# Tuning a nanobody against an E. coli peptidase C39 domain

The target is a peptidase C39 domain-containing protein from Escherichia coli.

Target sequence: MSCWEQSCRVQKVMQRDRLGCGVACAAMVSGKPYGVVRQLFVDNGIGARKKRPLATNFSEMQYALALLGIESELKRWSTWDAVEGLGIVAVNNGQGTASRNWHWVVAERHTSFGVVLHDPDFDLPSFSSAPPGVHCHPFSEYQARKSWIRIVPRGSHG

Starting nanobody, numbered sequentially along the chain: QVQLVESGGGLVQAGDSLTLSCAASGRTLEDYTMGWFRQHPGKEREFVASIRMLTGRTYYADSVKGRFTISRDDVKNMVYLQMNSLKPEDTAVYYCAAKESDRTGRGAEVYQYWGQGTQVTVSS

This is the structural model for those sequences.
């Protein structure tokens, strides 16, 4: 266990279904176990696709977050600088920019390391400002699509 | 328990291709990341490539990127390393390894199961 992990807003959750990156991202931002969130998706018909089970679009992700008590905003993508707190970002999955299929990752603004990406399908972290001595997946390999989901901080209404 | 057996090593000429195979038994590999490591004489084992069995996500060391391809056959519980454009520097014992996919890192120390290795020798 490393220092950078303990100072993150979320703890990384690896996806446990072939198309379970949305489940894993919702688990990361909610702090709930993967299995609990997976059951919530199933019980509420989220990602109910015959050939692509658990794959989700933006509205399904926001619905899942709302069921978990998490307020979110759909935002148009600009740059990684727009990630000021916590978000779920749609990134290219290696199928090219014309693909209608993408991958979900969690992005958080870190006080020391810029944006930290928690990819539920990869066992190395990515940082826009990497700490020394940490094995990283190159941050530049993540290309965001046109939109992302901003997580509204808890306590904003109170 | 996962048991791993490598095959396909041998002596080849620089520029040749070679395919290594790793047969796995004992458990289904869905929850594992499979990796290839290599050990040069007198050196520590170094990471070559990995594949996450659940999703097919791959990762390569810079020294082999573009020349080597890791792939899987889920039905046969096999993992392959296609090695193209081989160089004398690729001479090493190659090891197949497995770790549970939720273990962070790519170093040999996080891999839980290992084969006995297969020798690849690339002559000039």
């Amino acid at each position: 266990m490393s220092c950078w992990e303990q100072s993150c807003r979320v703890q990384k959750v690896m996806q446990r279904d072939r198309l379970g990156c949305g489940v894993a991202c919702a688990a990361m931002v909610s702090g709930k176990p993967y299995g609990v969130v997976r059951q919530l998706f199933v019980d509420n018909g989220i990602g109910a696709r015959k050939k692509r089970p658990l794959a989700t679009n933006f509205s399904e992700m926001q619905y899942a977050l709302a069921l978990l008590g998490i307020e979110s905003e759909l935002k148009r993508w600009s740059t990684w600088d727009a990630v000021e707190g916590l978000g779920i970002v749609a990134v290219n999955n290696g199928q090219g920019t014309a693909s209608r299929n993408w991958h979900w990752v969690v992005a958080e603004r870190h006080t020391s390391f810029g944006v930290v990406l928690h990819d539920p399908d990869f066992d190395l972290p990515s940082f826009s400002s990497a700490p020394p001595g940490v094995h990283c997946h190159p941050f530049s390999e993540y290309q965001a699509r046109k939109s992302w989901i901003r997580i509204v901080p808890r306590g904003s209404h109170g | 328990q996962v048991q791993l057996v490598e095959s396909g090593g041998g002596l080849v000429q620089a520029g040749d291709s070679l395919t290594l195979s790793c047969a796995a038994s004992g458990r289904t590999l869905e929850d594992y990341t499979m990796g290839w490591f290599r050990q040069h004489p007198g050196k520590e084992r170094e990471f070559v490539a990995s594949i996450r069995m659940l999703t097919g996500r791959t990762y390569y060391a810079d020294s082999v990127k573009g020349r080597f391809t890791i792939s899987r056959d889920d039905v046969k519980n096999m993992v392959y390393l296609q090695m193209n454009s081989l160089k004398p520097e690729d001479t090493a014992v190659y090891y197949c390894a497995a770790k549970e996919s939720d273990r962070t890192g790519r170093g040999a120390e996080v891999y839980q199961y290992w084969g006995q290795g297969t020798q690849v020798t690339v002559s000039s």

All structures and binding effects here come from computation, not from measurement.

## CDR2 and the loops around R18 and D121

The first variant makes the mutations R52T and R57D in the nanobody's CDR2. R52 forms a salt bridge with the target's D121 and hydrogen-bonds to the backbone of Q15, while R57 pairs with D119 and D121 and rests against F122. Predicted binding is sharply reduced, with no reliable pose, so the starting design remains the current lead. Removing two positive charges and pointing an aspartate at an acidic patch probably turns attraction into repulsion.

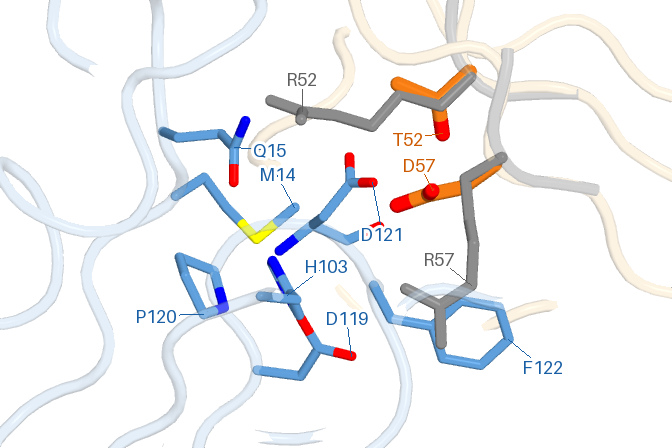
R52T and R57D overlaid on the starting pose near target Q15, D119, D121 and F122, with old side chains gray, new ones orange and target residues blue. Here and below, any dashes link polar atoms that lie close in one sampled model; only those that persist from model to model count as bonds in the text.

Next come L54F and T55L. The nanobody's L54 lies along target R16, D17 and R18, and T55 touches R18 and hydrogen-bonds to D121. The pair is predicted to impair binding severely, and the model cannot place the nanobody with confidence. Leucine has no hydroxyl to offer D121, and the added bulk may crowd this turn.

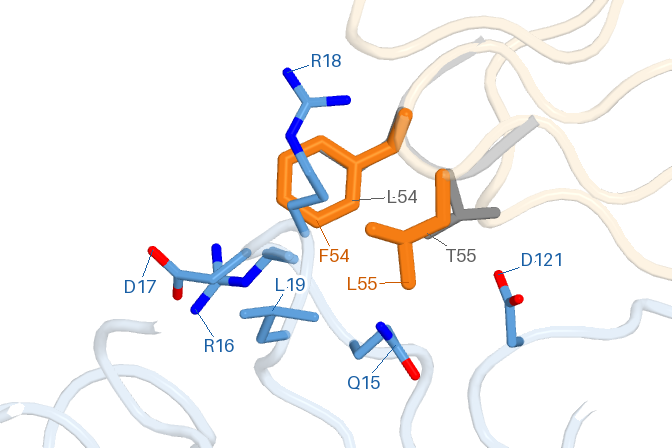
L54F and T55L overlaid on the starting pose beside target R16, D17, R18 and D121.

L54K and T55K put lysines at the same two positions, facing the target's R16 to R18 and D121. Predicted binding again drops steeply, leaving no dependable pose. Lysine could in principle pair with D17 or D121, but the neighboring target arginines may repel it.

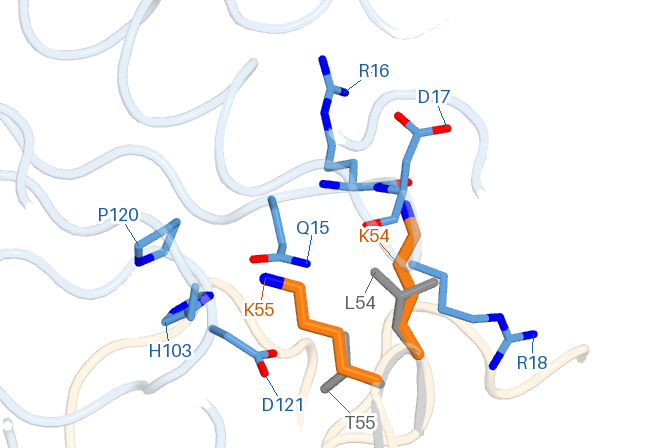
L54K and T55K overlaid on the starting pose near target R16, D17, R18 and D121.

## CDR3 and the surface around D123

In CDR3, R103T and R106I replace two arginines at the margin of the interface. R103 only grazes target D123, and R106 brushes L124 and H135. Predicted binding is essentially unchanged, and the variant is not kept. T103 stays marginal and I106 settles against L124, while a salt bridge from framework K65 to target E141 disappears. Neither arginine seems essential here.

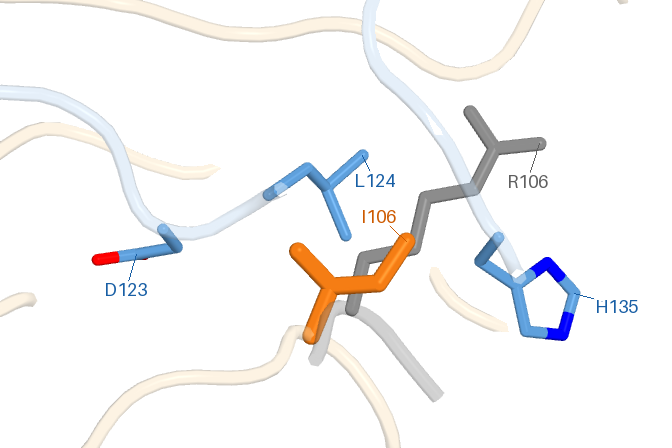
R106I beside target D123, L124 and H135.

R52Q and G105N touch both binding loops. R52 holds the target's D121 and Q15, and G105 makes a backbone-to-backbone hydrogen bond with D123. This variant is predicted to diminish binding greatly and yields no credible pose. Glutamine cannot form the salt bridge, and asparagine may fit poorly where the two backbones meet. Either could be responsible.

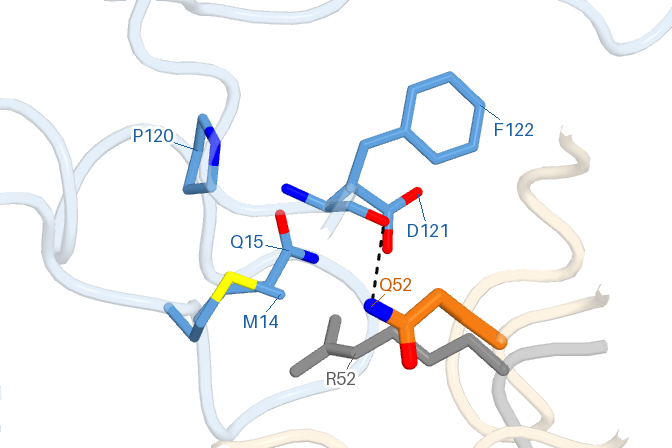
R52Q near target Q15, D121 and F122.

R106I returns, now with S101M. Both original residues make only glancing contact, S101 with target M14 and D123, and R106 with L124 and H135. The combination is predicted to improve binding and becomes the current lead.

M101 reaches target R16, and I106 sits on L124 and H135. The nanobody's T104 also meets M14 and R57 gains a hydrogen bond to the D121 backbone, although the Y59 contact with H137 and the K65 bridge are lost. Better nonpolar packing is the likely explanation. The earlier neutral result with R106I hints that methionine matters, but S101M is never tested alone.

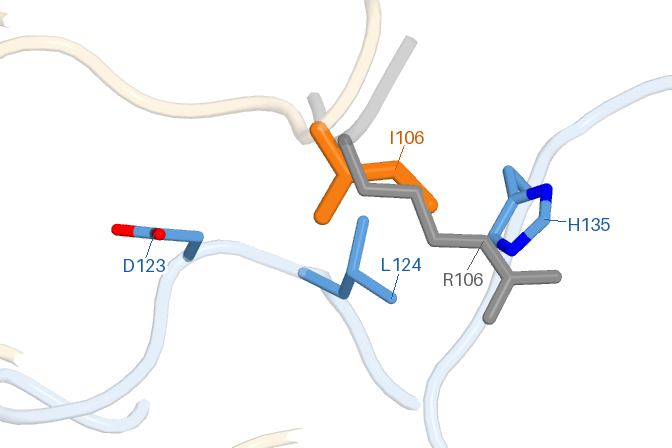
R106I next to target D123, L124 and H135.

M101R and I106R place arginines where the current lead leans on target R16 and on L124 and H135, respectively. Predicted binding is reduced. R101 still touches R16, which brings like charges together, and R106 keeps L124 but lets go of H135. The nanobody's R52 also loses its bond to Q15. Both spots may suit uncharged side chains better.

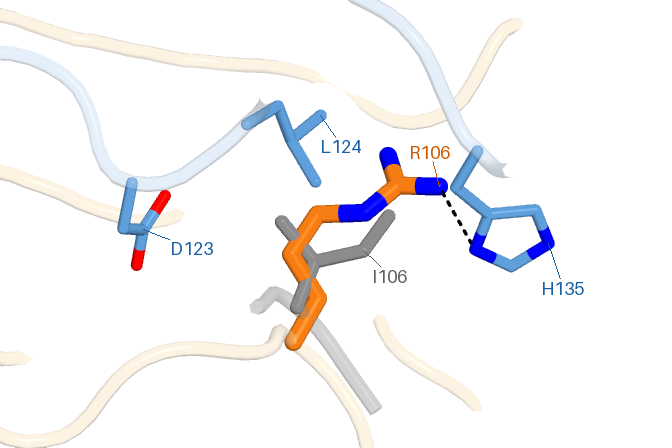
I106R with target D123, L124 and H135.

Another variant combines K99R with I106R. In the current lead, K99 forms a salt bridge with target D123, and I106 covers L124 and H135. These mutations are predicted to impair binding. R99 keeps the bridge and R106 adds its own to D123, but the H135 contact goes and T104 shifts from M14 to D123. The extra charge pairing apparently does not make up for the lost packing.

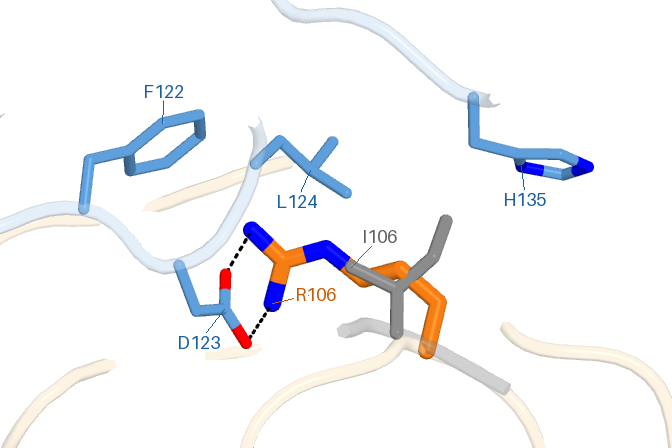
I106R among target F122, D123, L124 and H135.

## The flanks near F122 and M14, and the CDR2 turn

Y59Q and T104R alter the nanobody's Y59, which rests on target F122 and L124, and T104, which touches M14. Predicted binding holds about level, so the current lead stands. Q59 hydrogen-bonds to D123 and to the backbone of D123 and L124, and R104 reaches the backbone of K12. Meanwhile, G105 loses its backbone bond to D123. The new polar contacts may only repay the cost of giving up packing and displacing water.

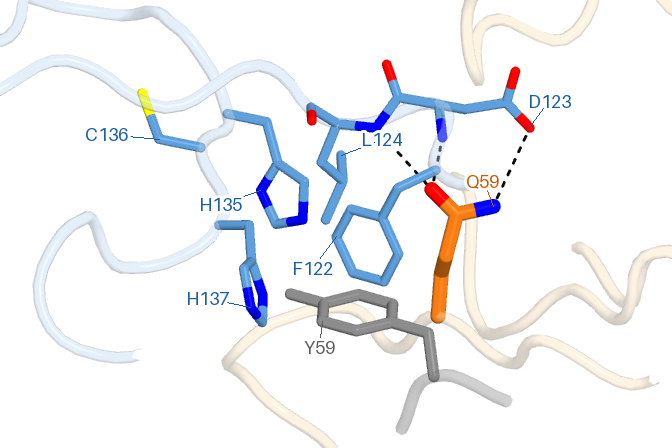
Y59Q near target F122, D123 and L124.

Back in the CDR2 turn, L54Y and T55N replace the leucine lying along target R16 to R18 and the threonine bonded to D121. The change is predicted to diminish binding drastically, and no trustworthy pose emerges. Asparagine can donate a hydrogen bond, so polarity alone seems insufficient. Its shape, the size of tyrosine, or both may be at fault.

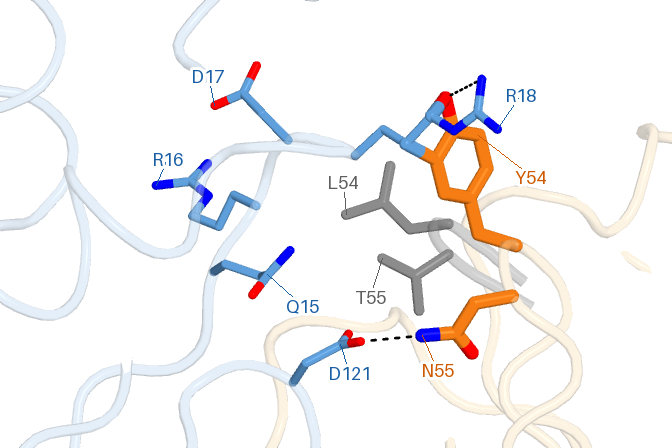
L54Y and T55N beside target R16, D17, R18 and D121.

Y59M and T104L revisit the tyrosine on target F122 and L124 and the threonine on M14. Predicted binding is improved, making this the current lead. M59 preserves both of the tyrosine's contacts, and L104 spans K12 and M14, even as G105 loses its backbone bond to D123. Compared with glutamine and arginine at the same positions, this pair suggests that nonpolar side chains suit these greasy flanks better.

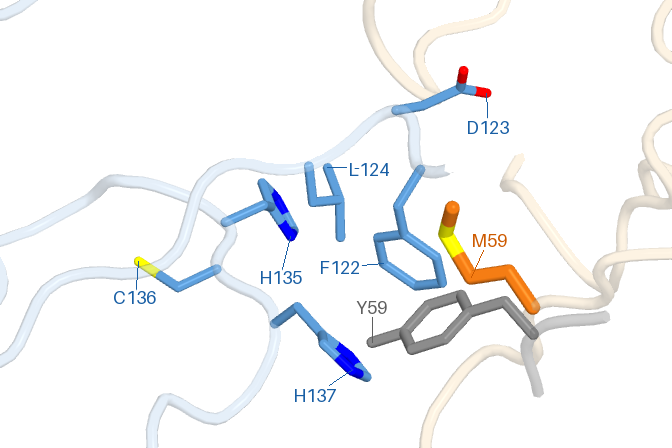
Y59M near target F122, D123 and L124.

## CDR1 and the loops beside it

T28N and M34I fall in CDR1, where neither original residue has a lasting contact with the target. Together they are predicted to boost binding, and both are carried forward. The new side chains make no steady contact either, so the interface does not explain the gain. An effect on loop shape is possible.

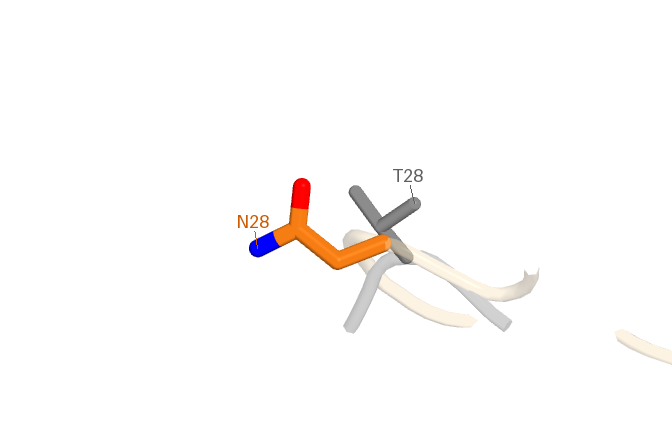
T28N, with no target residue close enough to draw.

L54F appears again, this time with G105H. The nanobody's L54 still lines target R16 to R18, while G105 now only skims D123. Predicted binding is much reduced, and the nanobody shifts position. F54 lands on R18 and L19, and H105 touches D123. The nanobody's D31 and R57 gain salt bridges to R18 and D121, respectively, but T55 loses its hold on both of those residues, and R52 loses a bridge it had formed to D123. The larger side chains plausibly push the loops out of register.

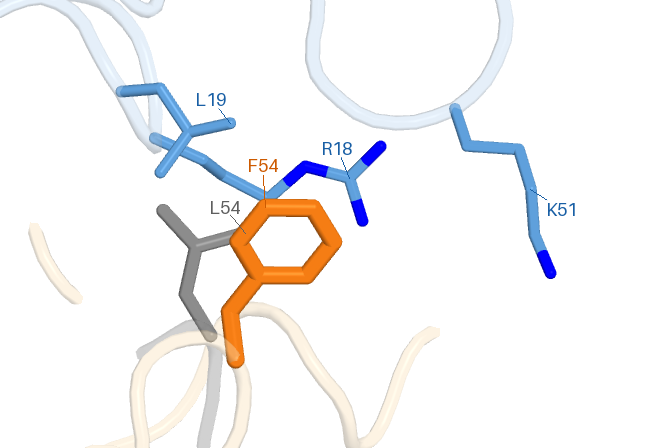
L54F near target R18, L19 and K51, with the old nanobody overlaid on the new pose.

L54A and T55S shrink the two side chains that meet target R16 to R18 and D121. They are predicted to impair binding, and the current lead stays. S55 retains the hydrogen bond to D121 but no longer rests on R18, and A54 touches only R18. The bridge from R52 to D123 and the contact of I106 with H135 are lost too. This setback is milder than those with bulkier residues, perhaps because small side chains still fit but fill the space less well.

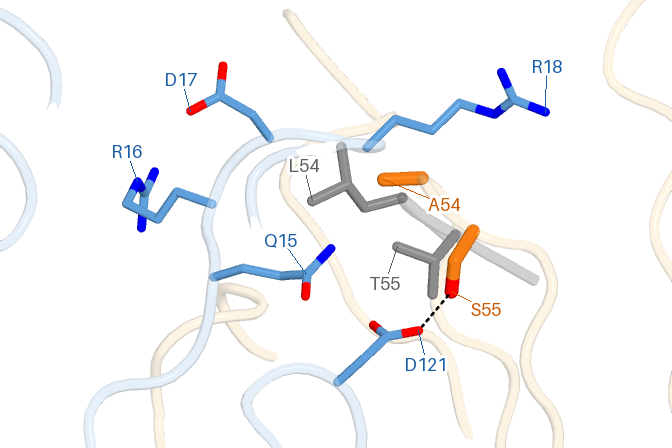
L54A and T55S beside target R16, D17, R18 and D121.

E100N and V110I change two CDR3 residues with no persistent target contact. The variant is predicted to improve binding and takes over as the current lead. Neither new residue touches the target consistently, but L104 now meets D123, and the G105 backbone hydrogen-bonds to it. The mutations may adjust the shape of CDR3, and removing a negative charge could help near an acidic patch, though the contacts establish neither idea.

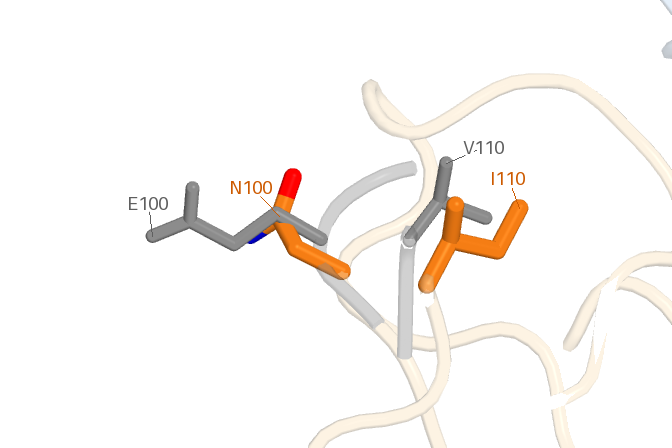
E100N and V110I, with no target residue near enough to show.

## What this target wants from a binder

The best design overall carries T28N, M34I, Y59M, E100N, S101M, T104L, R106I and V110I. It is predicted to bind far better than the starting nanobody, with a confidently modelled interface.

Final sequence: QVQLVESGGGLVQAGDSLTLSCAASGRNLEDYTIGWFRQHPGKEREFVASIRMLTGRTMYADSVKGRFTISRDDVKNMVYLQMNSLKPEDTAVYYCAAKNMDRLGIGAEIYQYWGQGTQVTVSS

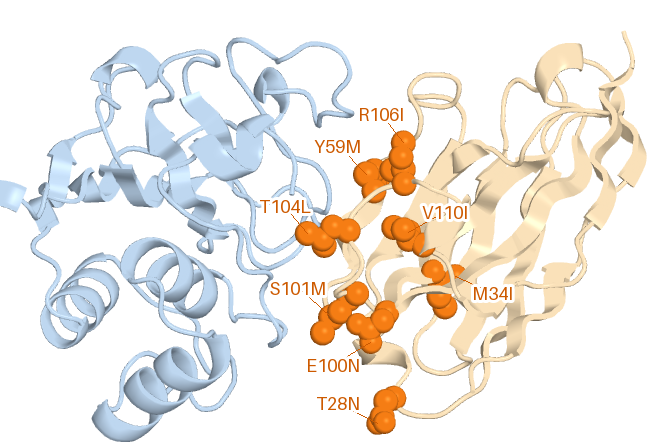
The whole final complex, with the target pale blue, the nanobody pale orange and the side chains that differ from the start as orange spheres.

The predictions favor positive charge aimed at the target's acidic loop. The nanobody's R52 pairs with D121 and D123, R57 with D119, and K99 with D123, while D102 supplies the opposite charge to target R16. Beside them, the predictions favor keeping L54 along R16 to R18 and T55 bonded to D121, since every replacement tried there, larger, charged or smaller, belongs to a variant with reduced predicted binding.

Around that core, the preference is for nonpolar side chains: M59 on target F122 and L124, M101 on R16, L104 on M14, and I106 on L124 and H135. Glycine looks safest at nanobody position 105, close to D123. Because all the mutations come in pairs, these single-position preferences remain inferences.

The predictions argue against stripping the CDR2 arginines, pointing an acid at the target's D119 and D121, crowding the turn at nanobody positions 54 and 55, or trading the nonpolar CDR3 contacts for more arginines.